# A helical minibinder against a putative pterin-4-alpha-carbinolamine dehydratase

The starting design is a 91-residue minibinder that rests its third and fourth helices against a putative pterin-4-alpha-carbinolamine dehydratase from Gammaproteobacteria. All structures and binding outcomes here come from computation, not experiment.

Target sequence: MENLKATDNQLLEFIAENQLWSLQENKLHREFVFSDFVTAFGFMAQAALIAERSNHHPEWFNVYKKVVVNLTTHEVGGISNKDFKLAKEMDKIADHIM

Starting design: QALDELERELAADDGSLTPEYRKLLRAAVREAREVLRAIRRDGGPDSEKARRLRRIAIRIIRRLLAAPRDDVAKVRSAIRELRLIRRLLQQ

Predicted starting complex, target first:
């Protein structure tokens, strides 16, 4: 069973309900800013565990307190449900850490 | 209302905006205006779809208003999201 590229309606619904995420160059984009570097690293460590369990990994980088995340599904050439799920899991982690 | 604020900010150009940013911001304002106009044209004032799309467009505009005035990526993102709404209206 193939993964499906998100429709325009699915993209809009996600952006509408998950306002800290935006669309950049065919990817879901969010910048997370934490209180300090250790907190940012802790976020990444927890997100990495979720990503590995679901076998779906972010494109991201960290500079000090900031973690810049881009989510896409290369096998469908765009955004898929896997990206929506990972985005929501990342938001959940960030909400707990603050 | 949010669009009016963005238009006023663009009109009050004091030279602090880079040419690239200003060009993109003008494109975003134009796209937002066209989207809001198209929503009004395609749905009546009581259309649930029209009200929902209008709220989403206004949120995009407000997020752009809150963005730093040198963040071209956020302006490009706003343009793309407004165009997504426009494509859905054409169905």
């Amino acid at each position: 069973m193939e993964n499906l590229k998100a429709t325009d309606n699915q993209l809009l619904e996600f952006i509408a309900e998950n306002q800290l995420w935006s669309l950049q160059e065919n990817k879901l984009h969010r910048e997370f800013v934490f209180s300090d570097f250790v907190t940012a690293f802790g976020f990444m460590a927890q997100a990495a565990l979720i990503a590995e369990r679901s076998n779906h990994h972010p494109e991201w980088f960290n500079v000090y307190k900031k973690v810049v995340v881009n989510l896409t599904t290369h096998e469908v050439g765009g955004i898929s449900n896997k990206d929506f799920k990972l985005a929501k899991e990342m938001d959940k982690i960030a909400d707990h850490i603050m | 209302q949010a669009l009016d604020e963005l238009e006023r900010e663009l009109a009050a150009d004091d030279g602090s905006l880079t040419p690239e940013y200003r060009k993109l911001l003008r494109a975003a304002v134009r796209e937002a205006r066209e989207v809001l106009r198209a929503i009004r044209r395609d749905g009546g004032p009581d259309s649930e779809k029209a009200r929902r799309l209008r709220r989403i467009a206004i949120r995009i505009i407000r997020r752009l208003l809150a963005a730093p005035r040198d963040d071209v990526a956020k302006v490009r993102s706003a343009i793309r999201e407004l165009r997504l709404i426009r494509r859905l209206l054409q169905q």

The site combines a target helix, running from Asp8 to Ala16, with a strand from Ser22 to Gln24 and its flanking loops. On binder helix 4, Leu84, Ile85 and Leu88 gather around target Leu12, Arg87 forms a salt bridge with Asp8, and Ser77 and Glu81 hydrogen-bond to the backbone of Leu23. From helix 3, Ile56 lies against target Leu12 and Ala16, while Arg59 and Arg63 reach backbone atoms at the end of the target helix and in the next loop.

Each candidate is compared with its parent, the best design so far. Edits always refer to binder residues.

## Helices 3 and 4 across the site

Ala73→Gly leaves computed binding about level. Alanine on helix 4 only grazes target Gln24, and glycine does the same, so the methyl group appears to contribute little. The starting design remains the parent.

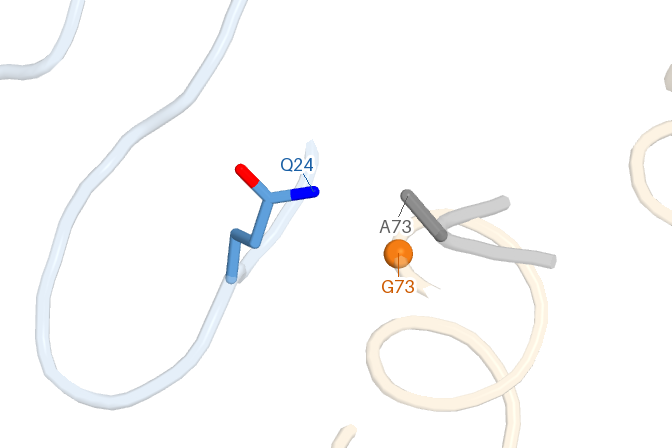
Ala73→Gly beside target Gln24, with the old side chain gray, the new one orange and target residues blue, as in all the close-ups. Dashes in these pictures mark polar contacts in a single prediction; the text follows the consensus of the predictions, so the two can differ.

With Glu81→Asp + Ile85→Val, computed binding goes down sharply, and the model finds no reliable placement for the binder. In the parent, Glu81 lies across target Ile15, Ser22 and Leu23, and Ile85 touches Leu12. Each replacement is a carbon shorter, so lost reach is a plausible cause, though the pair cannot be separated here.

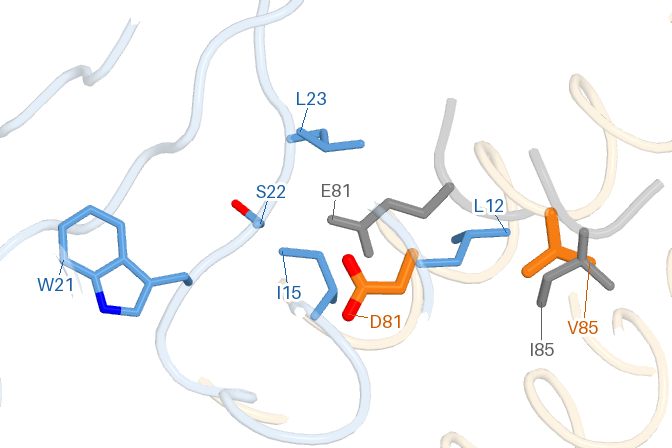
Glu81→Asp + Ile85→Val with target Leu12, Ile15, Trp21, Ser22 and Leu23.

Arg52→Leu + Leu84→Ala is predicted to impair binding severely. Arg52 on helix 3 merely brushes target Glu13 and Ala16, whereas Leu84 nestles against Asp8, Leu11 and Leu12. Alanine would offer less nonpolar surface and leucine removes a charge near Glu13, but no dependable complex emerges to show which matters.

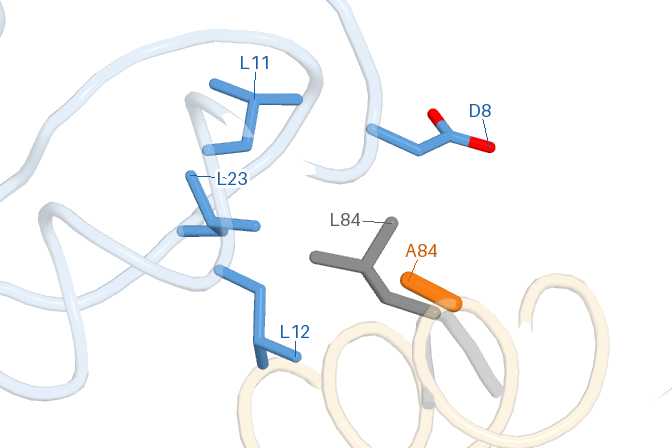
Leu84→Ala, laid onto the parent's pose, with target Asp8, Leu11, Leu12 and Leu23.

The candidate Ile56→Leu + Ile60→Val is predicted to be harmless, with no gain either. Leucine covers target Leu12 and Ala16 just as isoleucine does, suggesting that either hydrophobic shape serves. Position 60 has no lasting target contact in either form. A salt bridge appears between binder Lys74 and target Glu31, but the parent is retained.

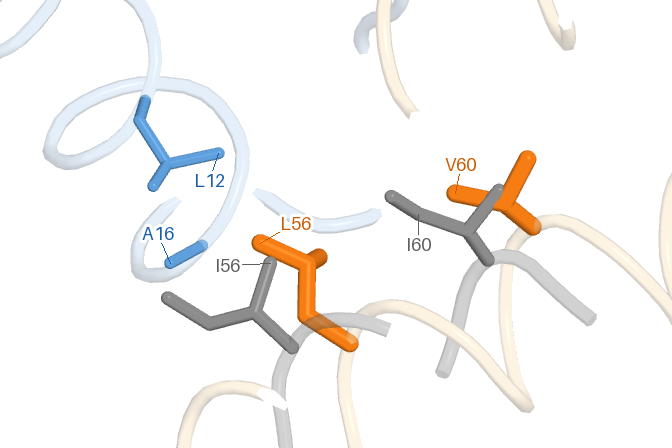
Ile56→Leu + Ile60→Val with target Leu12 and Ala16.

Glu81→Ser + Leu84→Ile makes the design far less likely to bind, by the model, and its position on the target becomes uncertain. Serine probably cannot span Glu81's reach from target Ile15 to the Leu23 backbone. Isoleucine also moves the branch point of residue 84 beside target Leu11 and Leu12, so either edit may contribute.

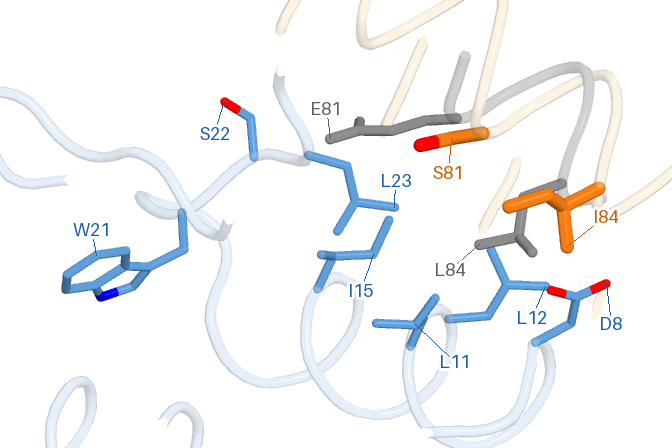
Glu81→Ser + Leu84→Ile with target Asp8, Leu11, Leu12, Ile15, Trp21, Ser22 and Leu23.

For Ala11→Glu + Arg59→Gln, computed binding hardly moves, and neither edit is kept. Binder position 11, on helix 1, makes no stable target contact. Gln59 still leans on target Gln19 but gives up arginine's hydrogen bond to the Ala16 backbone, and binder Glu81 loses touch with Ser22. Both contacts seem dispensable here.

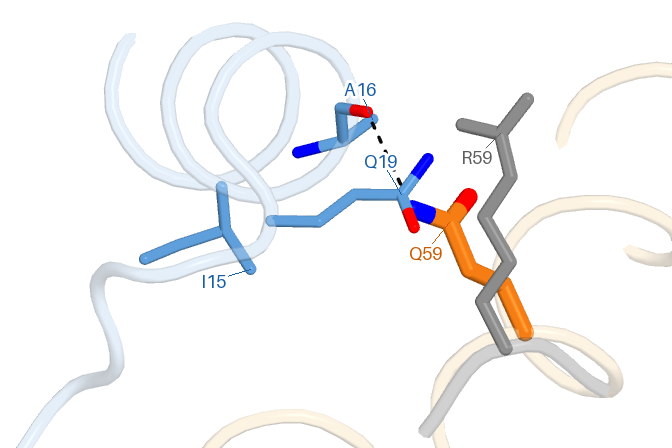
Arg59→Gln with target Ile15, Ala16 and Gln19.

Arg63→Gln + Arg87→Tyr is far inferior by the score and yields no trustworthy pose. The parent's Arg63 hydrogen-bonds to the backbone of target Gln19 and Trp21, while Arg87 pairs with Asp8. Glutamine is shorter and tyrosine cannot form a salt bridge, so polar anchors on both sides of the site may be lost together.

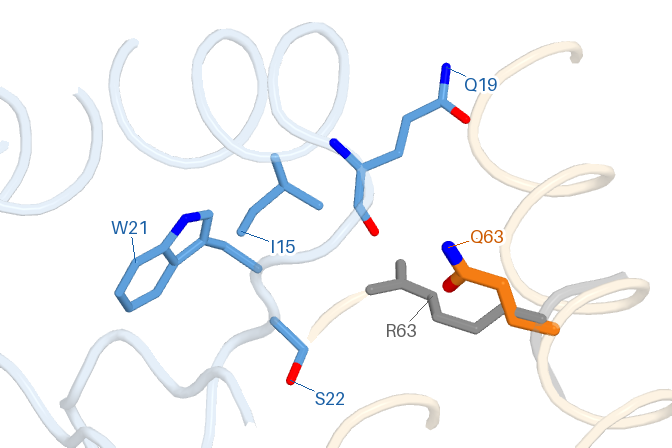
Arg63→Gln, laid onto the parent's pose, with target Ile15, Gln19, Trp21 and Ser22.

Arg59→Phe + Leu84→Pro is about equal to the parent by the score and is not adopted. Phe59 stays against target Gln19 without the Ala16 hydrogen bond. Pro84 retains only Asp8, binder Leu88 loses Leu12, and binder Arg52 gains a hydrogen bond to Asn9. The contacts do not readily explain this tolerance, since proline usually strains a helix. It cautions against blaming position 84 alone for the earlier losses.

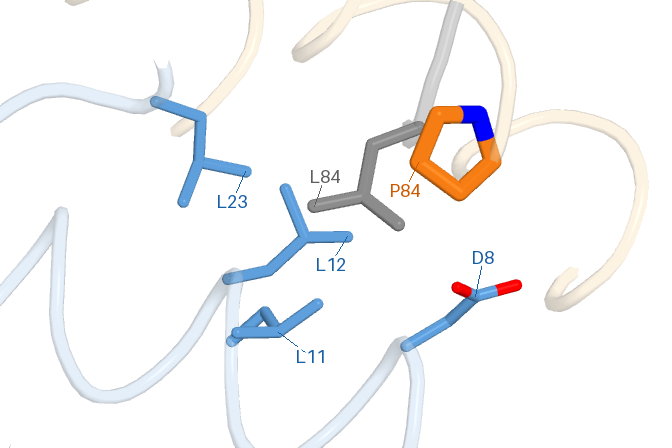
Leu84→Pro with target Asp8, Leu11, Leu12 and Leu23.

## The target strand and the rim of the interface

Arg80→Tyr is predicted to be neither helpful nor harmful. The aromatic ring preserves arginine's contact with target Leu23 and extends to Glu25. Covering more surface here brings no evident benefit, and the parent stands.

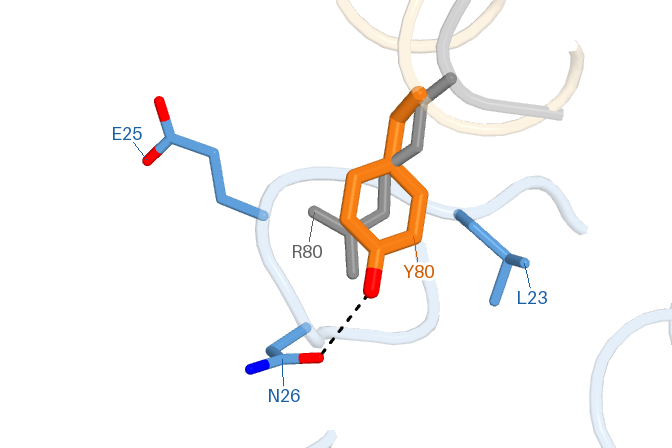
Arg80→Tyr with target Leu23, Glu25 and Asn26.

Computed binding goes down steeply with Ser77→Trp + Arg87→Lys, and the binder has no well-defined placement. The small Ser77 sits close enough to hydrogen-bond to the target's Leu23 backbone, where tryptophan could crowd the strand. Lysine keeps a positive charge for target Asp8 but changes its geometry, so bulk is only one possible cause.

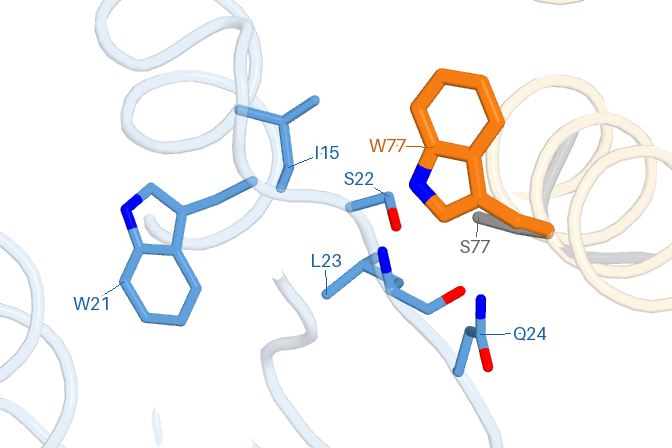
Ser77→Trp, laid onto the parent's pose, with target Ile15, Trp21, Ser22, Leu23 and Gln24.

Arg59→Ala + Ala73→Ile produces no real change in computed binding and is set aside. Ala59 loses the hydrogen bond to target Ala16 and scarcely reaches Gln19, again suggesting that arginine is optional. Ile73 skims target Gln24, His29 and Glu31 without settling against these polar residues.

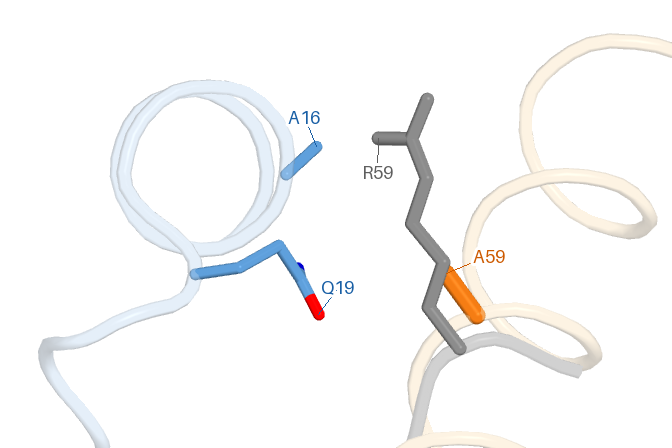
Arg59→Ala with target Ala16 and Gln19.

Ala73→Thr is predicted to improve binding, and this candidate becomes the parent. Threonine sits firmly against target Gln24, which alanine, glycine and isoleucine only graze. Its compact, partly polar branch may suit the glutamine surface. As the sole edit, it earns the credit.

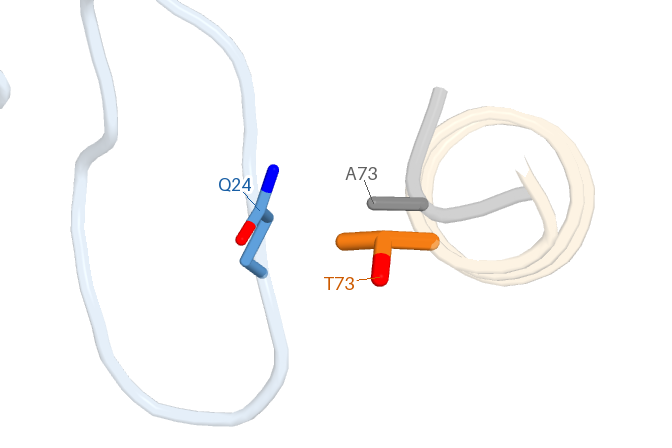
Ala73→Thr beside target Gln24.

Against this new parent, Arg52→Ser + Arg63→Pro is predicted to be very harmful, leaving no credible complex. Arg52 has only glancing contacts with target Leu12, Glu13 and Ala16, but Arg63 hydrogen-bonds to the Gln19 backbone. Proline cannot supply that bond and may distort helix 3, although the serine edit could contribute too.

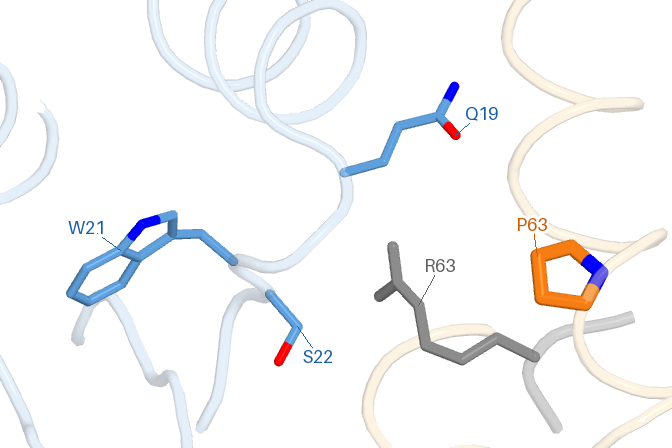
Arg63→Pro with target Gln19, Trp21 and Ser22.

With Lys74→Phe + Arg87→Lys, the binder is much less likely to bind, by the model. Lys87 nevertheless keeps the salt bridge to target Asp8 and lies against it. Phe74 loses lysine's faint contact with target Glu31, and binder Arg80 slips off Leu23. These modest changes do not fully explain the drop, but preserving the salt bridge is evidently not enough.

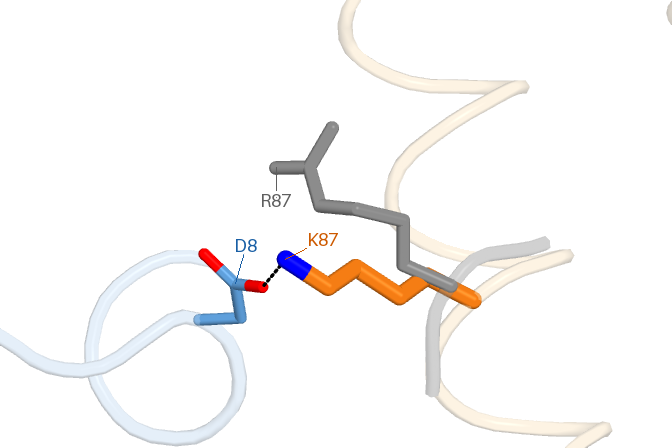
Arg87→Lys beside target Asp8.

Arg59→Tyr + Thr73→Asn proves markedly inferior by the score. Tyr59 remains against target Gln19 and hydrogen-bonds to its backbone instead of Ala16's. Asn73 only brushes Gln24. Since position 59 tolerates several other residues, losing threonine's fit is the likelier cause, though a cost peculiar to tyrosine is not excluded.

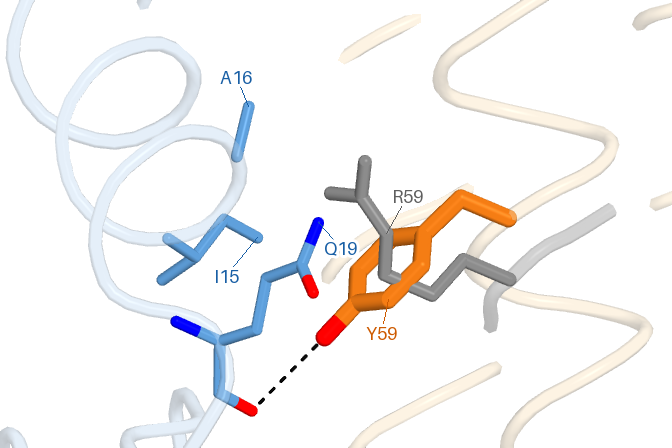
Arg59→Tyr with target Ile15, Ala16 and Gln19.

Computed binding goes up with Arg59→Gln + Arg80→Glu, and both edits pass into the parent. Gln59 has only light contact with target Ala16 and Gln19. In this parent, Arg80 already touches Leu23 and hydrogen-bonds to the Glu25 backbone; Glu80 keeps both, adds packing against Gln24 and Glu25, and bonds to the Asn26 backbone too. A carboxylate suits exposed backbone NH groups, which may explain its fit beside an acidic residue. The contacts point to Glu80, but the edit is not tested alone.

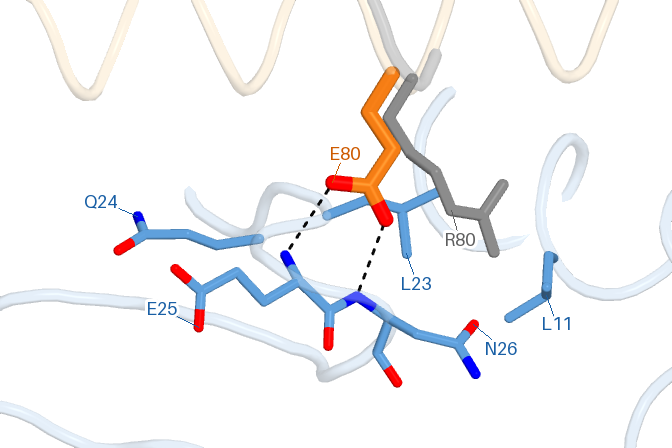
Arg80→Glu with target Leu11, Leu23, Gln24, Glu25 and Asn26.

## Around target Asp8, Leu23 and Gln19

Ile60→Val + Leu88→Val is superior by the score and becomes the parent. Position 60 still has no persistent target contact. Val88 keeps target Asp8 and Leu12 but releases Asn9, while binder Arg87 now lies against Asp8 and binder Gln91 hydrogen-bonds to it. The smaller residue may let the end of helix 4 settle closer, although an indirect effect of Val60 remains possible.

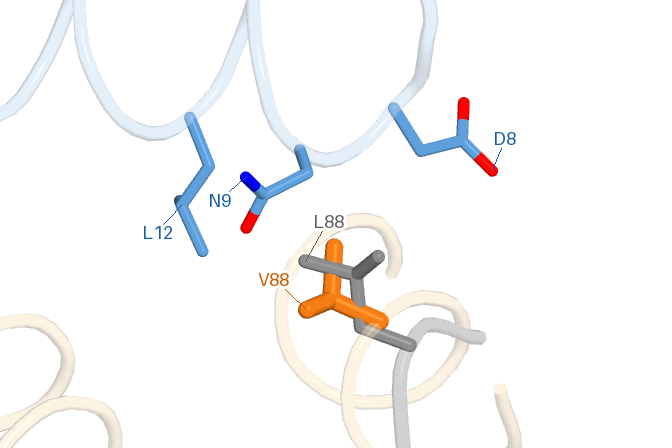
Leu88→Val with target Asp8, Asn9 and Leu12.

Glu81→Asp, on its own, is predicted to impair binding. Aspartate keeps the hydrogen bond to the target's Leu23 backbone and the contact with Ser22, but no longer packs against Ile15 or Leu23. A new contact between binder Leu84 and Leu23 does not compensate. With charge unchanged, glutamate's extra methylene appears to be what matters, and Glu81 stays.

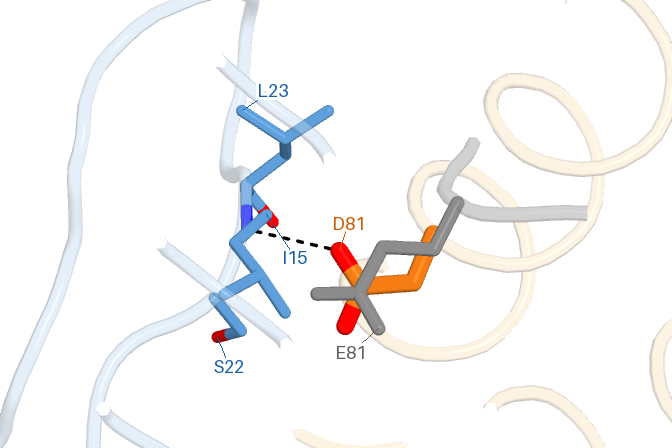
Glu81→Asp with target Ile15, Ser22 and Leu23.

Arg63→Tyr + Gln91→His sends computed binding down. Arg63 by now only skims target Gln19, Trp21 and Ser22, whereas tyrosine rests on Gln19 and hydrogen-bonds to it. At the binder's tip, His91 loses glutamine's bond to target Asp8. That loss may outweigh the new contact, or tyrosine may carry its own cost; neither edit is kept.

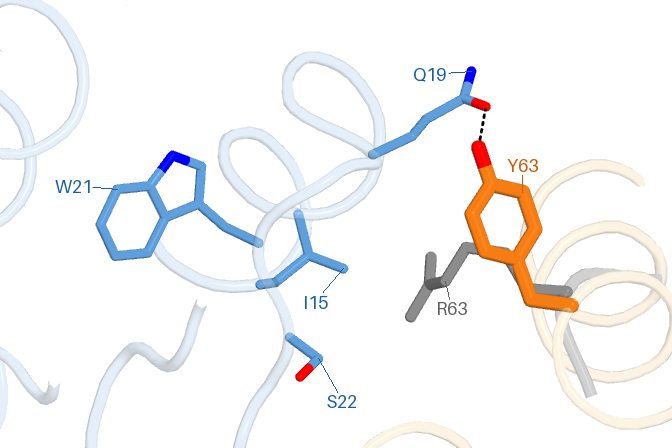
Arg63→Tyr with target Ile15, Gln19, Trp21 and Ser22.

## What the target wants from a binder

The best design carries Arg59→Gln + Ile60→Val + Ala73→Thr + Arg80→Glu + Leu88→Val. It is far superior to the start by the score, and its interface is modelled with confidence.

Final design: QALDELERELAADDGSLTPEYRKLLRAAVREAREVLRAIRRDGGPDSEKARRLRRIAIQVIRRLLAAPRDDVTKVRSAIEELRLIRRVLQQ

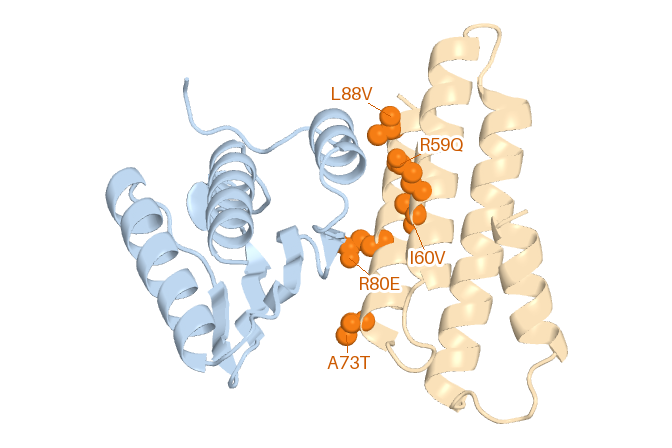
The final complex, with the target pale blue, the binder pale orange and side chains that differ from the start as orange spheres.

The predictions favor a binder whose fourth helix joins hydrophobic packing on the target helix to hydrogen bonding along the neighboring strand. Around target Leu12, the favored set is Leu84, Ile85 and a compact Val88, with isoleucine or leucine at 56. Along the strand and the loop after it, the model favors a small Ser77 bonding to the Leu23 backbone and to Gln24, Glu80 meeting the backbone of Glu25 and Asn26, and a full-length Glu81 reaching both Ile15 and Leu23. Threonine is preferred at 73, although its contact with Gln24 is not prominent in the final complex. Target Asp8 is best served by Arg87 and Gln91.

The clearest thing to avoid is shortening Glu81. Replacing Arg52, Arg63 or Arg87, putting bulk at 77, and using alanine or isoleucine at 84 all accompany predicted losses, but only in paired edits, so these warnings are less certain. Position 59 is comparatively permissive, and larger nonpolar or aromatic residues at 73 and 80 bring no computed gain.